Editing a minibinder against a transthyretin-like protein

The target is a transthyretin-like family protein from Spiruromorpha.

Target sequence: MHIIKLTQQFPERRYLNMKDWCIAWGQLKMLTLKVTGFTLLLVTFAYCKMQTMTVRGQVACSDKSAINVHIELRDPDDSLSATHSDRNGRFEVSGQEDEIGSIEPYLRITHSCNDGVIDPKCRIMDDYQIPKEYINDIYNMGIVSLNIAQEGREKKCI

Starting binder sequence: QRLSKEERNQLAQNFLKQGAKKVSVNKYPDGKLKGSYTLFVQKRGDKYVVAIFKEKGEDDYEPLVGNLEAKSEKDIYKKAYEKIKKYEAKQ

Here is the predicted structure of the unmutated complex.
């Protein structure tokens, strides 16, 4: 059933998905038209469309799969979703964000591959930009070398 | 879990997809190498980085361990040659 959130004198509101709806609750606009002797009230709702991002890949430290690496899908200040690489170093992470405003999705990978050797005393964060053409599509990163620092790498070793 | 031949090849190919410069090396400045190597050189911010692969056959690459970076392209090649030299000395 289409969900009706507001009682209207006009066509019912429809929701695309209860969990993923971007609705015009805060953007309800009231249009009043005056036609000779009559007032016609129009209620408009602005819809937004959820944008889905899916990233697949495999992470390696030198010639070995990097297991249990933290993979986080982000938009500048927000975490959208997170996972860990499996025992073959593979991961898939998906997230959703509404299309209101600018989106700049990226993948944050937190790992211990220090100079091509797993060092549990080190926590290293690399950020990988997601090309915008893969919004609402699948970005396959292939196999990613954790040996190679991305610009802005953060590293803390004890 | 060591990467398969196919996975190592994909690892190498991903550097090309990221815009790395591919350089084949079978000599260092004052001698010759025992093997053949492929370098993938990129500029990352204000630094150069290189990934070094030993060529083991057609589409068969073995990555050398370690991360190399330098402030200039000349220095990154110099570091890469020294890394390869050390690798061959252990063979």
């Amino acid at each position: 059933m289409h969900i009706i959130k507001l009682t209207q004198q006009f066509p019912e509101r429809r929701y695309l998905n209860m969990k993923d709806w971007c609705i015009a609750w805060g953007q309800l606009k009231m249009l009043t038209l005056k036609v000779t002797g009559f007032t016609l009230l129009l209620v408009t709702f602005a819809y937004c469309k959820m944008q889905t991002m899916t990233v697949r890949g495999q992470v390696a430290c030198s010639d070995k799969s990097a297991i249990n690496v933290h993979i986080e899908l982000r938009d500048p200040d927000d975490s959208l979703s997170a996972t860990h690489s499996d025992r073959n170093g593979r991961f898939e992470v998906s997230g959703q964000e509404d299309e209101i405003g600018s989106i700049e999705p990226y993948l944050r990978i937190t790992h211990s591959c220090n100079d091509g050797v797993i060092d549990p005393k080190c926590r290293i964060m690399d950020d990988y930009q997601i090309p915008k053409e893969y919004i609402n599509d699948i970005y396959n990163m292939g196999i990613v070398s954790l040996n190679i620092a991305q610009e802005g790498r953060e590293k803390k070793c004890i | 879990q060591r990467l398969s031949k196919e996975e190592r090849n994909q690892l190498a190919q991903n550097f090309l997809k990221q815009g790395a410069k591919k350089v084949s090396v079978n000599k260092y400045p004052d001698g010759k190498l025992k093997g053949s190597y492929t370098l993938f050189v990129q500029k990352r911010g204000d630094k150069y980085v290189v990934a070094i692969f030993k060529e083991k056959g057609e589409d068969d690459y073995e990555p050398l361990v370690g991360n190399l970076e330098a402030k200039s392209e000349k220095d990154i090649y110099k570091k890469a040659y020294e890394k390869i030299k050390k690798y061959e000395a252990k063979q």

All structures and outcomes here are computed rather than measured, with each effect drawn from a comparison of predicted interfaces.

The first variant gives the binder threonine in place of Glu7, tyrosine in place of Leu11 and arginine in place of Gly45. Glu7, on the first helix, forms a hydrogen bond with target Gln58 and a salt bridge with target Arg90. Leu11 rests on target Ile143 and Ser145, while Gly45 grazes target Glu151. The variant ranks far worse, so the starting design remains the current lead. No reliable bound arrangement emerges. The loss of a charge pair and crowding by tyrosine are both plausible causes.

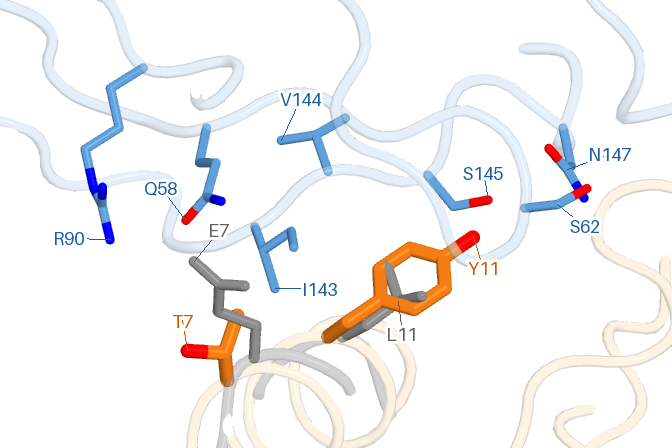
Tyr11 and Thr7 overlaid on the earlier pose near target Gln58, Arg90 and Ile143, with old side chains gray, new ones orange and target residues blue. Dashes in these pictures mark polar contacts in a single prediction; a bond that most other predictions lack is treated as absent in the text.

The next variant has isoleucine in place of Glu7 and tyrosine in place of Gly66, a loop residue whose backbone hydrogen-bonds to that of target Asp115. The modelled interface deteriorates sharply, and the binder cannot be placed with confidence. Isoleucine cannot reproduce the polar bonds of glutamate, and the loop may need a backbone shape that glycine adopts most easily.

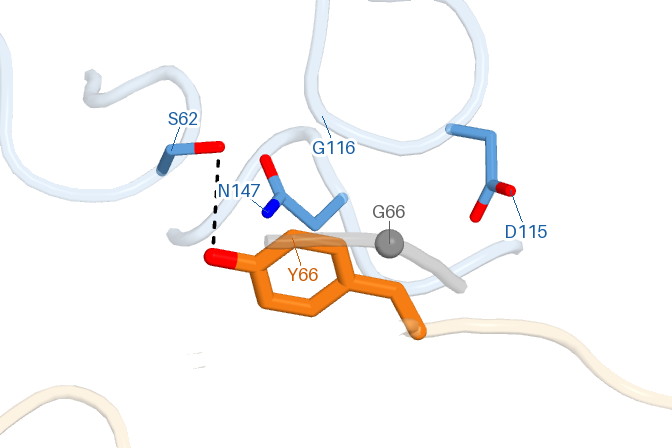
Tyrosine in place of Gly66, near target Asp115 and Gly116.

Aspartate in place of Asn14 comes with tyrosine in place of Phe15 and glutamate in place of Gly66. Asn14 hydrogen-bonds to the backbone of target Met141 and Ile143, and Phe15 lies against target Ile148. The predicted effect is strongly negative, leaving no dependable pose. Aspartate lacks the hydrogen-bond donor of asparagine, and Glu66 may strain the loop or repel target Asp115.

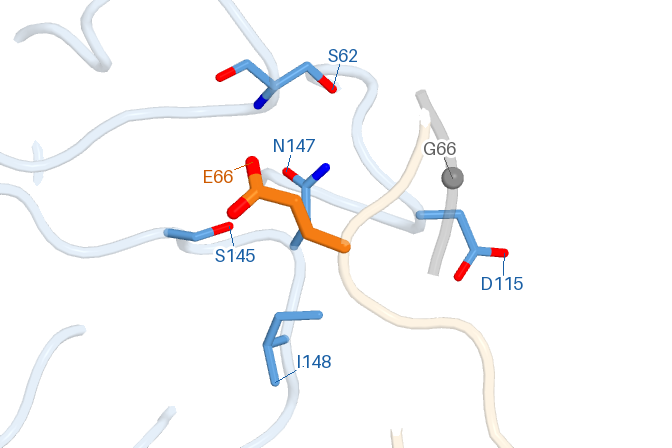
Glutamate in place of Gly66, overlaid on the earlier pose near target Asp115 and Asn147.

Tryptophan goes in place of both Gln1 and Gln10. Gln1 bonds to the backbone of target Ser65 and Arg87, and Gln10 leans on target Ile143. This variant ranks lower. Trp1 reaches target Asn88 and Trp10 adds target Gly142, but the bonds to target Arg87 and Met141 disappear, and binder Leu3 and Leu11 lose some packing. The bulky rings may nudge their neighbors out of position.

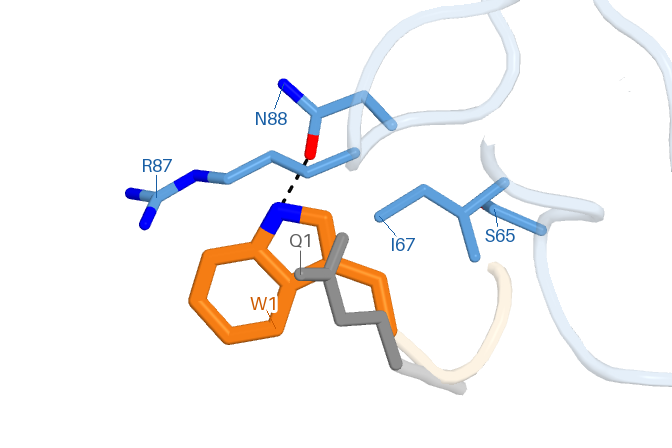
Tryptophan in place of Gln1, beside target Ser65, Arg87 and Asn88.

Glutamine in place of Glu7 is paired with threonine in place of Asn67, which touches target Asn147 and hydrogen-bonds to its backbone. The pair ranks worse, and its placement is uncertain. Glutamine keeps the size of glutamate but cannot form the salt bridge to target Arg90, a likely cost, although this comparison cannot separate the two edits.

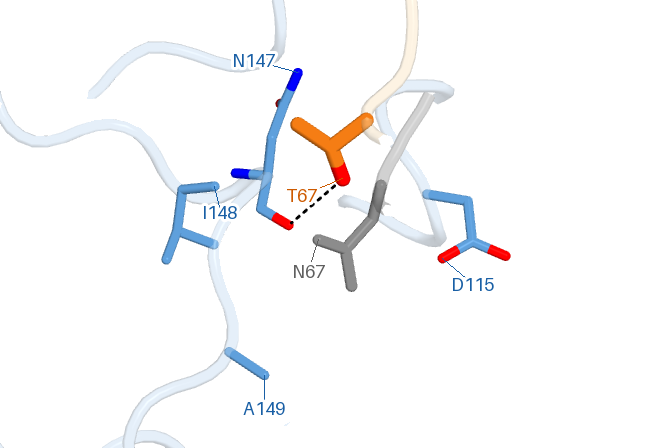
Threonine in place of Asn67, near target Asp115 and Asn147.

Another variant carries leucine in place of Asn14 and threonine in place of Leu64, which only brushes target Asn147. It ranks far lower and yields no trustworthy contacts. A leucine side chain cannot hydrogen-bond to the target backbone, so a missing amide donor could explain both this result and the earlier one with aspartate.

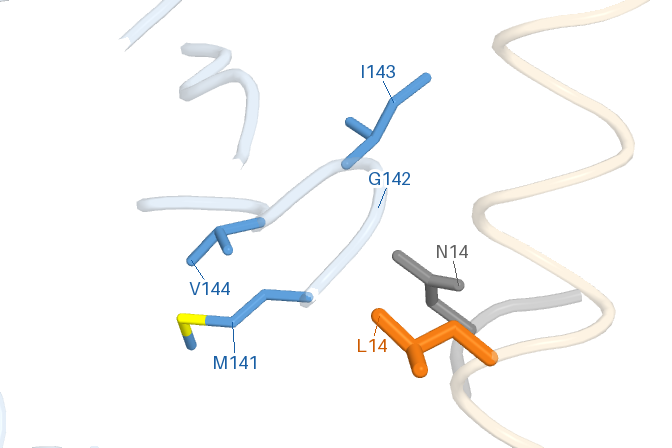
Leucine in place of Asn14, alongside target Met141 through Val144.

Glutamine in place of Glu7 returns, now with serine in place of Lys5, which has no lasting contact with the target. The predicted effect is negative, and the pose is again unresolved. Since Lys5 lies outside the interface, the lost charge at position 7 is the likelier cause.

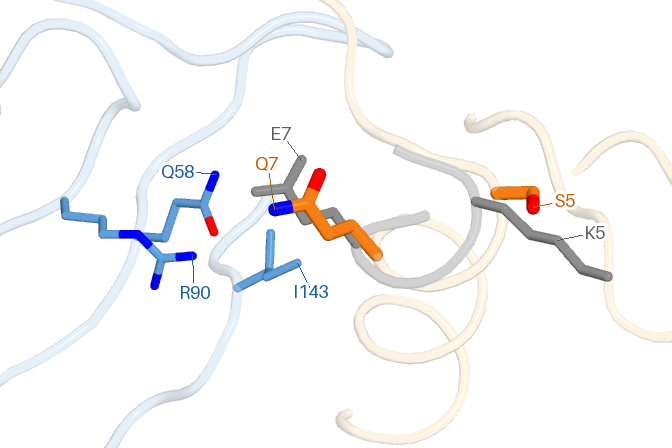
Glutamine in place of Glu7 and serine in place of Lys5, with target Gln58, Arg90 and Ile143.

Histidine in place of Gln10 and arginine in place of Asn67 alter the residues that meet target Ile143 and Asn147, respectively. The modelled interface deteriorates greatly. Without a credible pose, contacts cannot explain why, though arginine may be too long for the space beside target Asn147.

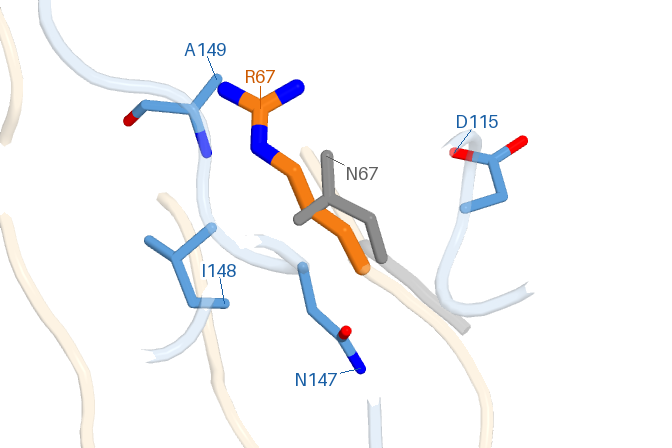
Arginine in place of Asn67, overlaid on the earlier pose near target Asp115 and Asn147.

Serine in place of Leu64 and alanine in place of Asn67 shrink two side chains next to target Asn147. The result ranks worse. Binder Ala67 and Ala51 now touch target Ile148, but the hydrogen bond to target Asn147 is gone, and binder Val65 leaves target Gly116. The added nonpolar contact apparently does not make up for a looser loop.

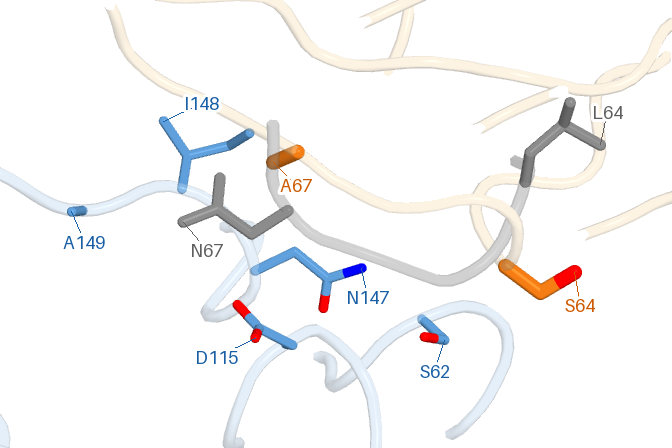
Alanine in place of Asn67 and serine in place of Leu64, near target Ser62, Asn147 and Ile148.

Threonine in place of Asn67 appears again, this time with glutamate in place of Lys90, a second-helix residue with no regular target partner. The variant ranks better and becomes the current lead. Thr67 preserves the bond to the backbone of target Asn147 and also rests against target Asp115, so a compact polar residue seems to suit this spot. Glu90 makes no steady contact but could contribute through overall charge. The earlier setback with Thr67 now looks more attributable to Gln7.

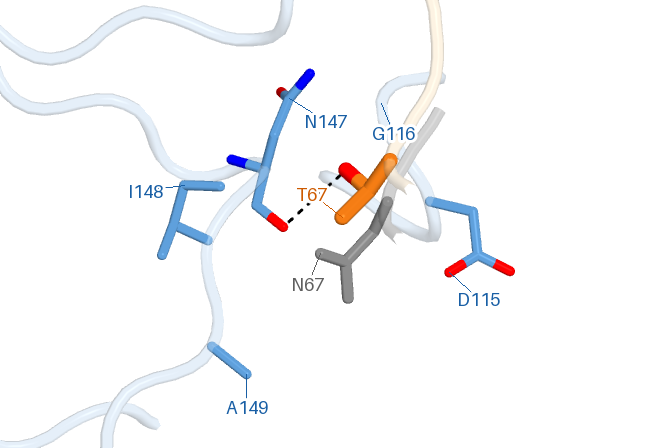
Threonine in place of Asn67, with target Asp115, Gly116 and Asn147.

On this background, glutamine goes in place of both Phe15 and Glu62. Phe15 covers target Ser145 and Ile148, while Glu62 sits near the similarly negative target Asp63. The modelled interface improves, and both edits join the current lead. Gln62 hydrogen-bonds to target Asp63, Gln15 only skims its former partners, and binder Ala51 settles on target Ile148. Turning a repulsion into a hydrogen bond is the most plausible gain, though neither edit is tested alone.

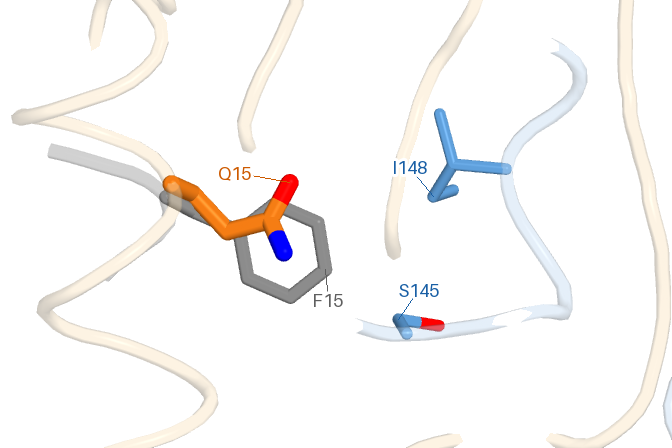
Glutamine in place of Phe15, beside target Ser145 and Ile148.

Next come arginine in place of Glu7, tryptophan in place of Leu11 and lysine in place of Thr67, at positions that engage target Arg90, Ile143 and Asn147, respectively. The variant ranks far below the current lead and has no convincing pose. Arg7 would face another positive charge, and the other two replacements may be too large. Every variant lacking Glu7 has fared worse, albeit always with other edits present.

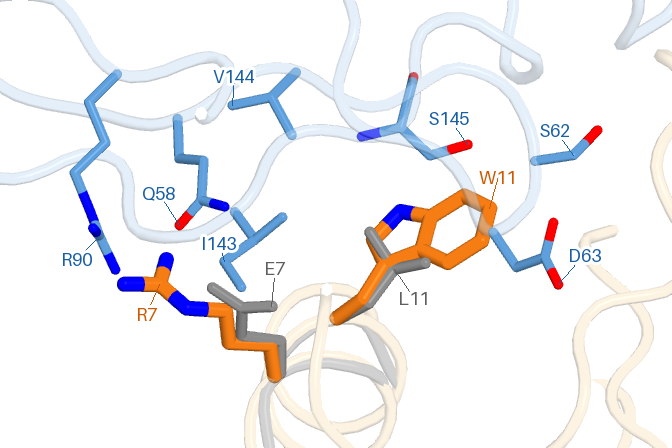
Trp11 and Arg7 overlaid on the earlier pose near target Gln58, Arg90 and Ile143.

Asparagine in place of Arg8 accompanies leucine in place of Arg44. Arg8 hardly reaches target Asp63, whereas Arg44 hydrogen-bonds to target Gln150. The predicted effect is large and negative. Asn8 stays marginal, Leu44 loses the bond, and binder Ala51 and Gly66 lose their hold on target Ile148 and Asp115. The long polar side chain of Arg44 may steady this whole side of the interface.

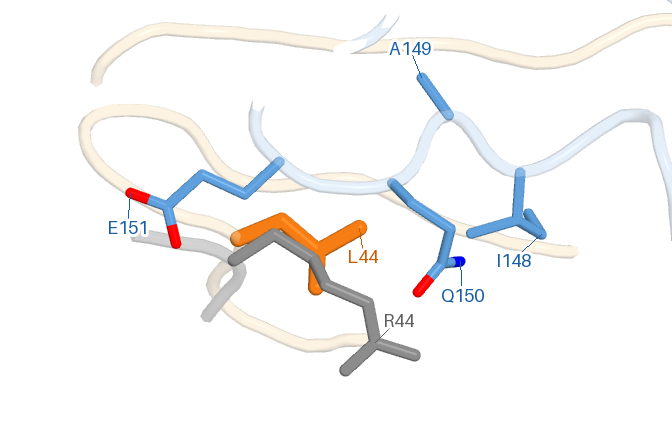
Leucine in place of Arg44, near target Ile148, Ala149 and Gln150.

A further variant has asparagine in place of Gln1, lysine in place of Arg2 and glutamate in place of Lys86. In the current lead, Gln1 bonds to target Ser65 and touches target Ile67. Arg2 forms a salt bridge with target Asp63 but lies close to the positive target Lys64, and Lys86 has no stable contact. The variant ranks higher, and all three edits are carried forward. Asn1 keeps the backbone pairing with target Ser65 and bonds to the backbone of target Arg87. Lys2 sheds both the salt bridge and the repulsion, and Glu86 stays clear of the target. The new bond, the eased repulsion or the shift in net charge could each help.

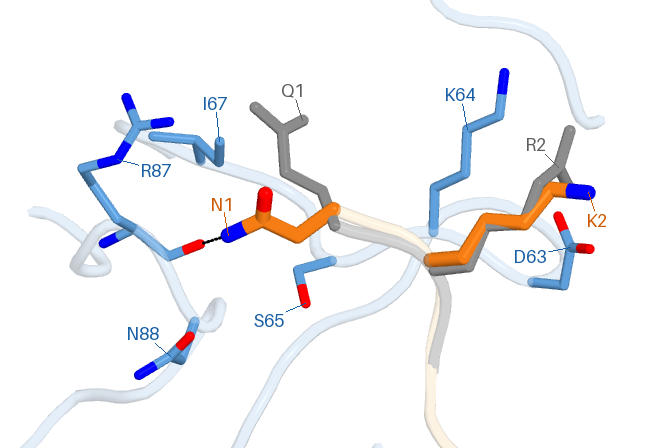
Asparagine in place of Gln1 and lysine in place of Arg2, near target Asp63, Lys64, Ser65 and Arg87.

Leucine in place of Asn1 and tyrosine in place of Arg44 change the hydrogen-bond partners of target Arg87 and Gln150. The modelled interface deteriorates markedly. Both bonds vanish, although Leu1 still pairs with the backbone of target Ser65. Tyr44 makes only glancing contact, much as leucine did there, which adds to the case for arginine.

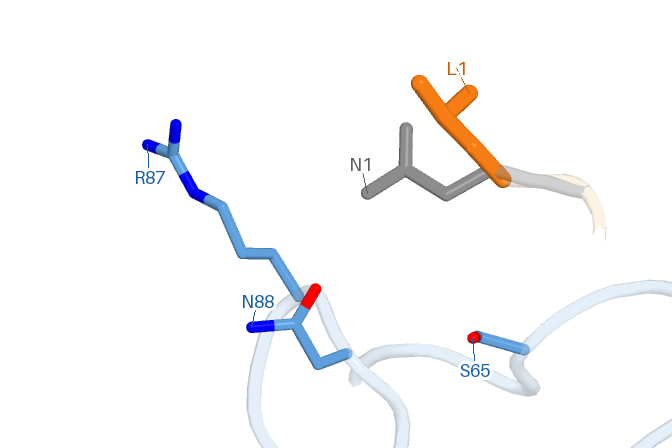
Leucine in place of Asn1, beside target Ser65 and Arg87.

Isoleucine in place of Gln15 and leucine in place of Val49 both concern target Ile148, which Gln15 touches lightly and Val49 more firmly. This variant ranks much worse. Ile15 gains packing there, but Leu49 nearly loses it, and binder Thr67 gives up its backbone bond to target Asp115. Valine, short and well suited to a strand, may fit in a way that leucine cannot.

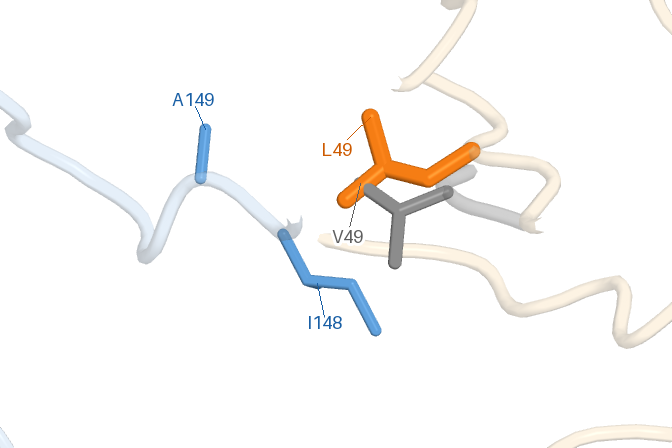
Leucine in place of Val49, near target Ile148 and Ala149.

Arginine in place of Lys2 is combined with glycine in place of both Pro63 and Thr67. Lys2 is only loosely engaged, Pro63 sits against target Ser62 and Asp63, and Thr67 bonds to target Asp115 and Asn147. The predicted effect is strongly negative. Arg2 restores its salt bridge along with its repulsion, Gly63 makes little contact, and Gly67 has only a backbone bond to target Asn147. Binder Gln62 and Val65 also disengage, suggesting that the glycines leave this segment too flexible.

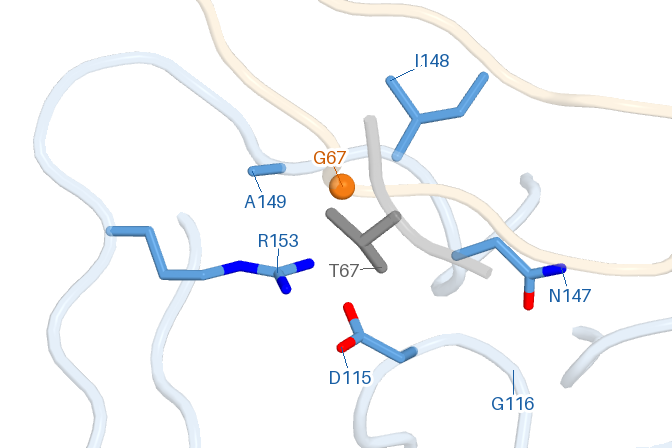
Glycine in place of Thr67, with target Asp115, Gly116 and Asn147.

The best design overall is the fourteenth variant, which ranks far better than the start and has a confidently predicted interface. It carries Asn1, Lys2, Gln15, Gln62, Thr67, Glu86 and Glu90.

Final binder sequence: NKLSKEERNQLAQNQLKQGAKKVSVNKYPDGKLKGSYTLFVQKRGDKYVVAIFKEKGEDDYQPLVGTLEAKSEKDIYKKAYEKIKEYEAEQ

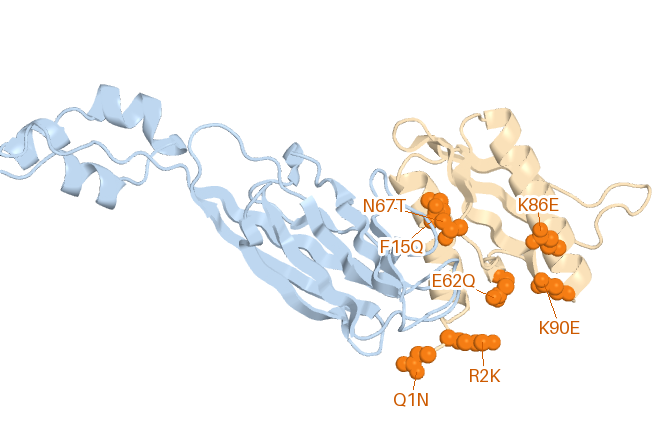
The final complex, with the target pale blue, the binder pale orange and side chains that differ from the start as orange spheres.

Because the edits came in groups, the preferences of single positions are inferences. On the binder's first helix, the predictions favor glutamate at 7 for target Gln58 and Arg90, the moderately sized Gln10 and Leu11 over target Ile143, and asparagine at 14 for the backbone of target Met141 and Ile143. At the amino terminus, they favor a short amide at 1 for target Arg87, while binder Leu3, never edited, supplies packing and a backbone bond to target Asp63.

Across the binder's strands and loop, the predictions favor arginine at 44 to reach target Gln150, compact nonpolar residues at 49 and 51 against target Ile148, and a neutral amide at 62 beside target Asp63. Proline at 63, glycine at 66 and a small polar residue at 67 appear to hold the loop against target Asp115 and Asn147. The predictions argue against removing or reversing the charge at 7, adding bulk along the helix face or at 66 and 67, trading hydrogen-bonding side chains for hydrophobic ones, and loosening the loop with extra glycines.